Engineer: The target is a LysR substrate-binding domain-containing protein from Burkholderiales.

Target sequence: MVDPVDEGFEAVLRIGALNPQLALVARPLQPYRLLACASPDYLARHGTPREPADLAGHECVGFSAWPSAFSRQWRFVRDGTEHAVAVGSRLNLSDWGAMYAAALDGYGIVFGYERAVATDLAAGRLVRVLEGYELPARPMHLLYAADRRMTPKLRAFVDWMLRALGPDAPAFSA

Starting minibinder sequence: MSSISKDFLEFARDKGDDSPFRVKVIFEDGILETLLRNDGDIEIKGRGDNAKHLKPLFKEFLSDVKEAKKRR

The two are predicted to dock like this:
Amino acid sequence: MVDPVDEGFEAVLRIGALNPQLALVARPLQPYRLLACASPDYLARHGTPREPADLAGHECVGFSAWPSAFSRQWRFVRDGTEHAVAVGSRLNLSDWGAMYAAALDGYGIVFGYERAVATDLAAGRLVRVLEGYELPARPMHLLYAADRRMTPKLRAFVDWMLRALGPDAPAFSA
Amino acid sequence: MSSISKDFLEFARDKGDDSPFRVKVIFEDGILETLLRNDGDIEIKGRGDNAKHLKPLFKEFLSDVKEAKKRR
């Protein structure tokens, strides 16, 4: 990973695994949750899965920008136990917006970031499925340069982000 | 997020710093550049719109900065 400050960025929001870098401060934020969801129309036609094993009979839209092992197998955790299920779809997409659009059009079940699907869940355009089973949350960190005095803009941004998304912030509620 | 800090006041009063605040958003599947403009506008560059769902969060930040400039 190149130093994001060398490219003129003030800060980096990293979603995913973090490799330590000596030049950067890494502030942990709340893990970024993934939710499984589908449109009510899709569920009316295909049934609502009650457990991860039921997904084998569903169109689970693949995200081809991730390694194929992850897009062909979804992993859920409930009470510390992992439930891995082989999934498939005739549709595989590499764009988050396209994935959400496919779910809204009733094509199948997707996983998506909780903030990305929140408006559609609140409006009832999407319905969360397998709610008692958690997809693995992605680590999330705020990164910035370690070896410089923070500018007022950076201090304001970092402090604000920690209040909004930090370990002590309220959990996001969809 | 209605809290206003000393740092927000310093940020809001730095009239020589109208340049966009540049945030890089890195997902496991790619990298996006996000420019947070002082006028409340948000530009996203890169493949797809993977940071789109973060726009409301970033807009809230920019709104709090703008309110601090008004000196409530």

Analyst: All structures and binding effects discussed here are computed predictions, not measurements.

Engineer: Does the first step, D29V, L36M and H53Y in the binder, strengthen or weaken the complex?

Analyst: It is predicted to weaken it, so the starting design stays. Binder D29 and H53 lose their hydrogen bonds to target W96 and Y32, respectively, while M36 still rests on target F157. The lost bonds may be the cost, but no mutation is isolated.

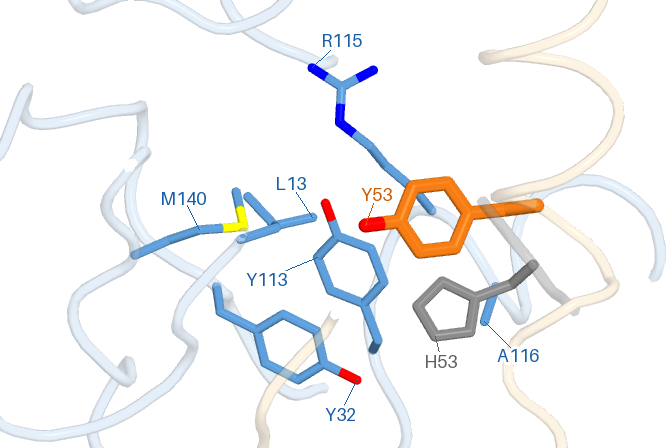
H53Y, with the old side chain gray, the new one orange, and target residues including Y32, Y113 and R115 blue. In every panel, a dashed line is a polar contact in that particular model; some don't hold up in repeat predictions, and the text doesn't count them.

Engineer: Should E33V, D49T and L54M be considered a downgrade?

Analyst: No, essentially a lateral move in the predictions, and they are not kept. Binder T49 reaches target G97 and Y100, and M54 fits closer against target L13 and Y32. Polar contacts lost elsewhere may offset those gains.

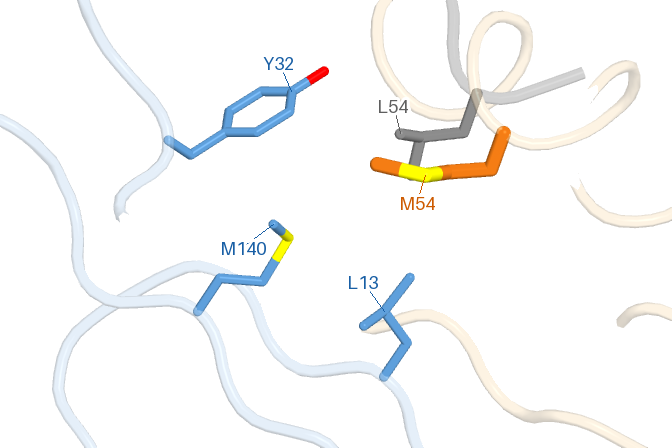
L54M beside target L13, Y32 and M140.

Engineer: Tell me what M1Y, D29I and G48N do to affinity.

Analyst: They lower predicted affinity sharply and are discarded. Binder M1 lay against target W160 and A164, and D29 bonded to target W96. The variant cannot be placed reliably, so its contacts offer no explanation.

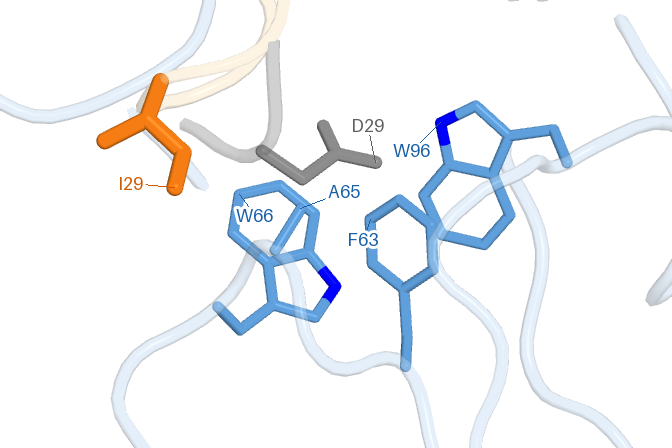
D29I near target F63, W66 and W96.

Engineer: Is binding better after R22Y and D29A, or not?

Analyst: Predicted binding is far worse, with no dependable arrangement, so neither stays. Binder R22 paired its backbone with target E10 and A11. Tyrosine could do that too, and alanine cannot replace the D29 side-chain hydrogen bond, but the cause remains uncertain.

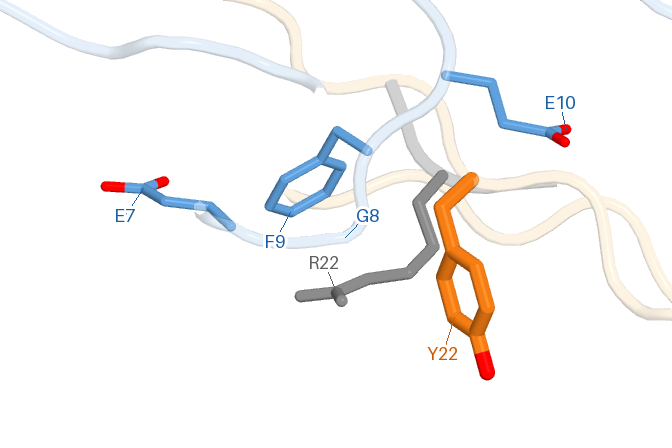
R22Y beside target E7, G8, F9 and E10.

Engineer: Do E10D, E28V and F61L strengthen or weaken the complex?

Analyst: They greatly weaken the modelled complex and are dropped. Valine cannot keep binder E28's salt bridge to target R138, and leucine removes an aromatic ring that met target F157 and W160. Either could matter, but the new geometry is too uncertain to tell.

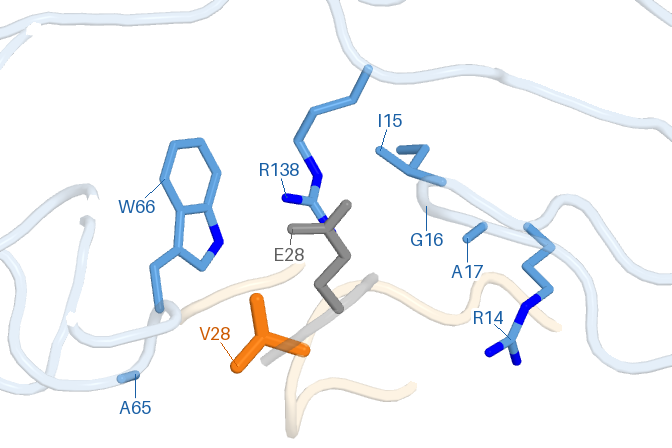
E28V near target R14, I15 and R138.

Engineer: Is the variant with V23Q, N50L and F61V a downgrade?

Analyst: Yes, a large predicted downgrade with no trustworthy fit, so the starting design remains. Binder V23 and F61 both touched target F157. Making one polar and the other smaller plausibly leaves that hydrophobic surface poorly covered.

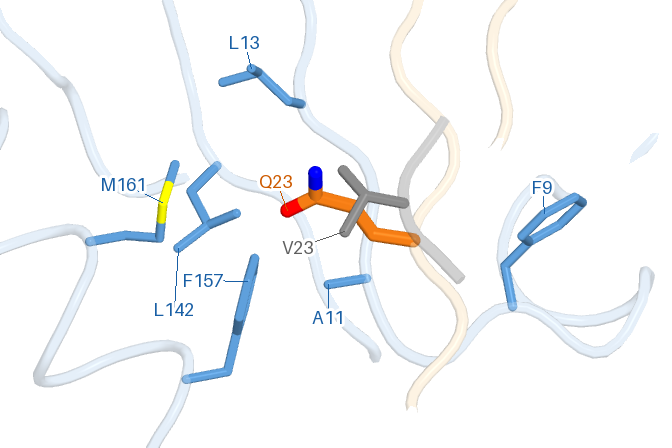
V23Q among target A11, L13 and F157.

Engineer: What do E10L and F21Y do to affinity?

Analyst: They leave predicted affinity about unchanged and are not adopted. Binder position 10 lets go of target P152, while Y21 retains target K153 and F157 but loses target E10 and L154. Those lost contacts appear dispensable, or balanced by new hydrogen bonds nearby.

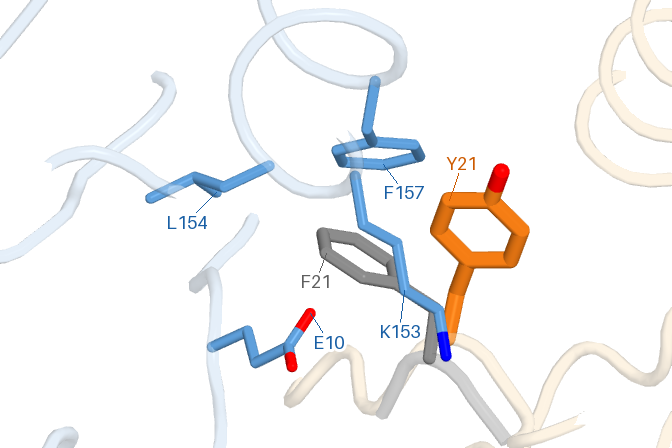
F21Y beside target E10, K153, L154 and F157.

Engineer: Is binding better after F11W, N50E and L54I?

Analyst: Better, yes, by prediction, and this becomes the best design so far. Binder L54 only grazed target L13 and Y32, whereas I54 nestles against both, plus target I15 and Y113. W11 and E50 touch less than their predecessors, so hydrophobic packing is a tempting explanation, though the three mutations are not separated.

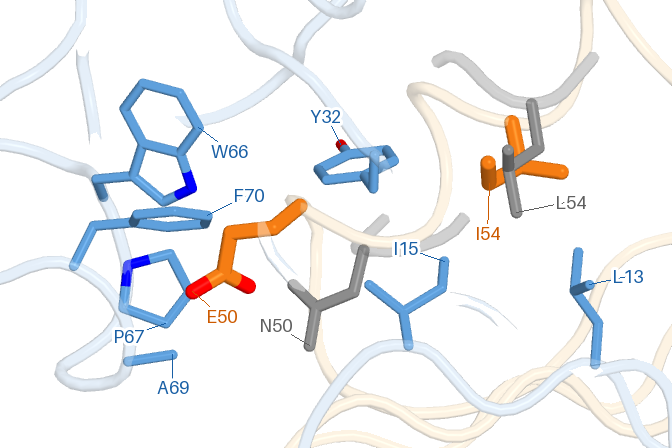
L54I and N50E near target L13, I15, Y32 and W66, with the old binder overlaid on the new pose.

Engineer: Do F27A and H53P strengthen or weaken that complex?

Analyst: They strengthen it in the predictions, and both carry forward. Binder A27 gives up most of the phenylalanine's contacts. P53 trades a hydrogen bond to target Y32 for nonpolar contact with target L34, G112 and Y113, while keeping W96. Binder E50 and K55 also gain salt bridges to target R72 and D95, respectively, suggesting that the second helix sits better.

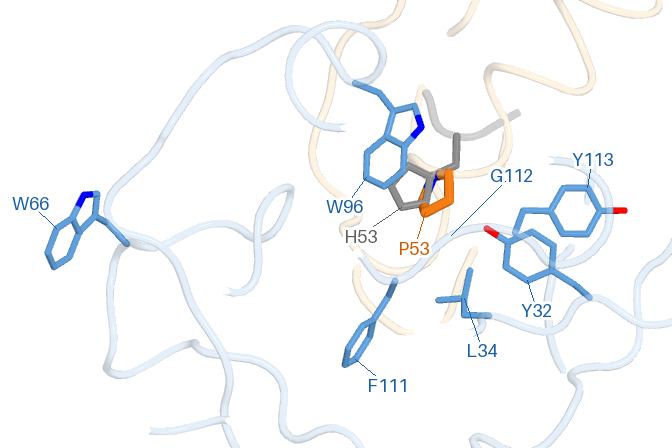
H53P among target Y32, L34, W96 and Y113.

Engineer: Should L36E with E50N count as a downgrade from the best design so far?

Analyst: Yes, a steep predicted downgrade, and both are rejected. Binder E36 abandons target F157, and neutral N50 loses the salt bridges to target R72 and R138. The pair seems to add charge beside a hydrophobic surface and remove it where arginines welcome it.

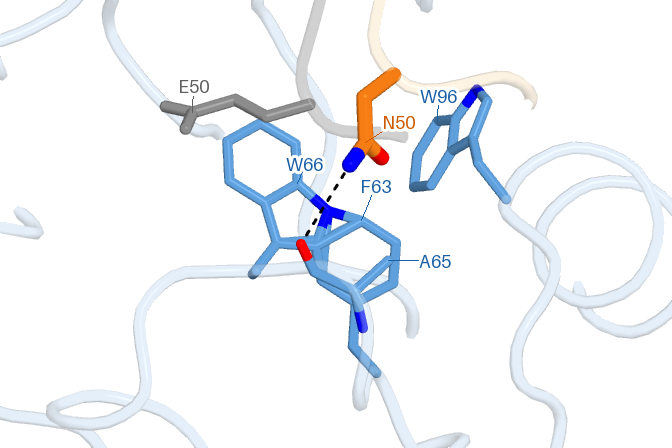
E50N near target F63, W66 and W96, with the old binder overlaid on the new pose.

Engineer: Tell me what P20T, F21L and E60K do to affinity.

Analyst: They raise predicted affinity, giving a new best design so far. Binder T20 bonds through its backbone to target K153, L21 still covers target F157, and K60 stays on target W160 but forfeits a salt bridge to target R115. The binder's first helix gains contact with target A156, D159 and R163, which may outweigh the losses.

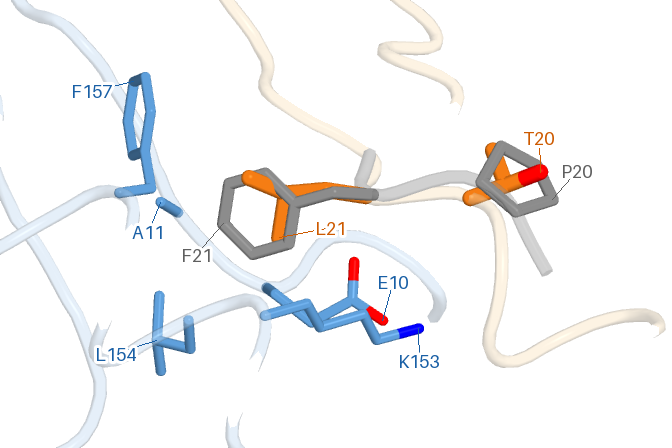
F21L and P20T beside target E10, K153 and F157.

Engineer: Is binding better after K52R and P53S, or not?

Analyst: No, it is computed to be worse, so neither is kept. Binder R52 finds no steady partner. S53 restores a hydrogen bond to target Y32 but loses target L34, G112 and Y113, suggesting that packing is worth more here than that bond.

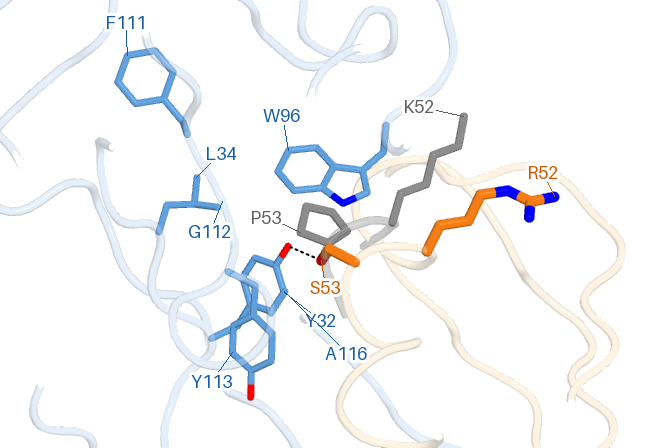
P53S and K52R near target Y32, L34, W96 and Y113.

Engineer: Do K60L, F61L and D64I strengthen or weaken the complex?

Analyst: They are predicted to weaken it greatly and are set aside. All three binder positions meet target W160: L60 now only brushes it, I64 cannot hydrogen-bond to it, and L61 keeps it but loses target A156. Nonpolar character alone seems insufficient around this tryptophan.

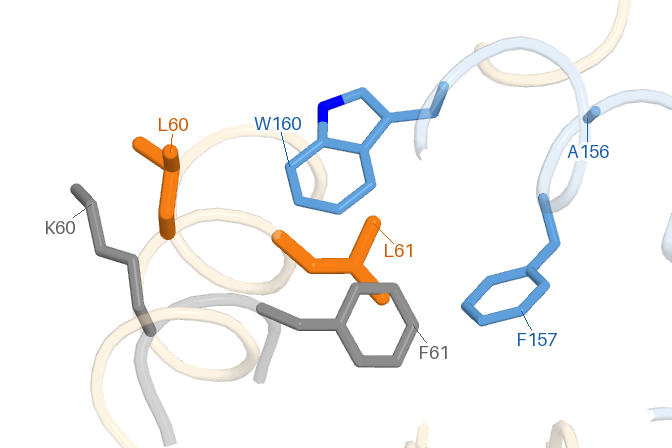
F61L and K60L beside target A156, F157 and W160.

Engineer: Would A27G, K52Q and I54K be a downgrade?

Analyst: Yes, a severe one in the predictions, so they are dropped. Binder I54 sat against target L13, Y32 and Y113, where a charged lysine probably fits poorly, and glycine may loosen the binder's strand. Without a reliable new structure, both remain inferences.

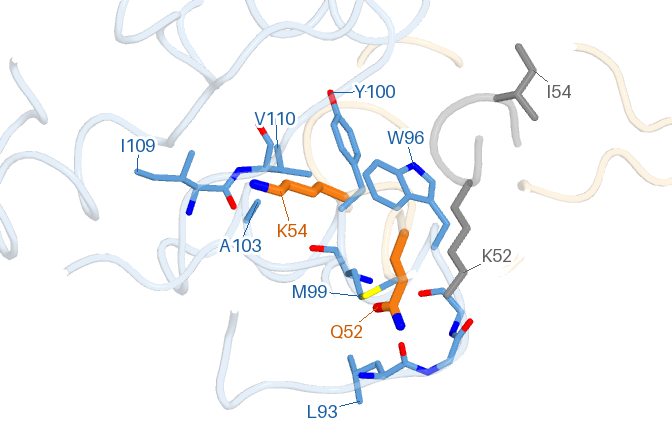
I54K and K52Q overlaid on the earlier design's pose, with target residues including D95, W96 and Y100.

Engineer: What do E10K, E28D and F58M do to affinity?

Analyst: They lower expected affinity and are not retained. Binder D28 gains salt bridges to target R14 and R138, but binder E50 loses its bridge to target R72, and M58 loses target L13. K10 still touches target P152. The new charge pairs apparently fail to cover the losses.

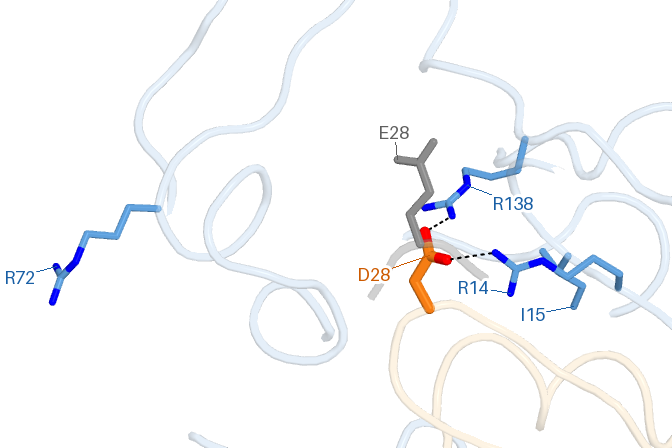
E28D among target R14, I15, R72 and R138.

Engineer: Is binding better after L57M and F61Y?

Analyst: Not better; predicted binding is about the same, and the best design so far stands. Binder M57 keeps target Y113 and L165, and Y61 keeps target F157 and W160. Each sheds some contact, but similar side chains seem tolerated.

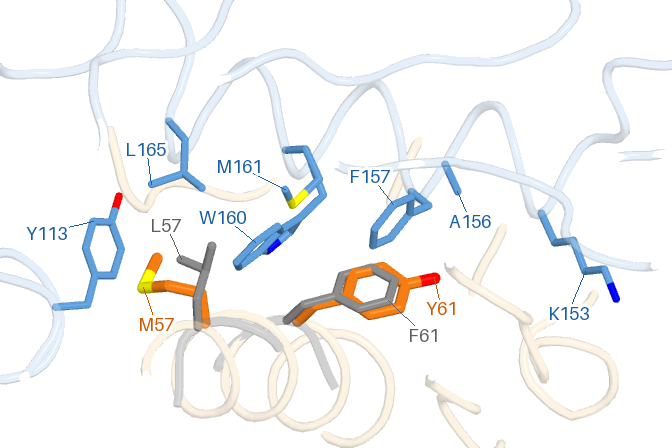
L57M and F61Y near target Y113, F157, W160 and L165.

Engineer: Which design is best overall?

Analyst: The one from step 11, carrying F11W, P20T, F21L, F27A, N50E, H53P, L54I and E60K. It is predicted to bind far better than the start, with a confidently modelled interface.

Final sequence: MSSISKDFLEWARDKGDDSTLRVKVIAEDGILETLLRNDGDIEIKGRGDEAKPIKPLFKKFLSDVKEAKKRR

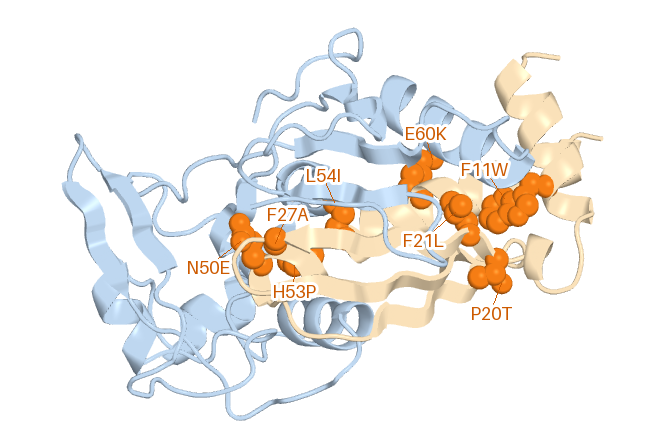
The whole final complex, with the target pale blue, the binder pale orange and side chains that differ from the start as orange spheres.

Engineer: What does this target want from a binder?

Analyst: The predictions favor a strand whose backbone, at binder R22, K24 and I26, pairs with the target stretch from E10 to I15. Beside it, hydrophobic binder positions 21, 23, 36 and 58 cover target F157, and an aromatic residue at 61 spans target F157 and W160. Binder F8, L57, K60 and the hydrogen-bonding D64 also surround that tryptophan.

On the binder's second helix, they favor proline at 53 and isoleucine at 54 against target Y113 and its neighbors, glutamate at 50 facing target R72 and R138, and lysine at 55 facing target D95. Binder position 27 can be as small as alanine.

They disfavor polar or charged residues at binder positions 23, 36 and 54, serine at 53, smaller aliphatic residues at 61, and nonpolar replacements for D29. Every step combines mutations, so these preferences are inferred from groups of changes.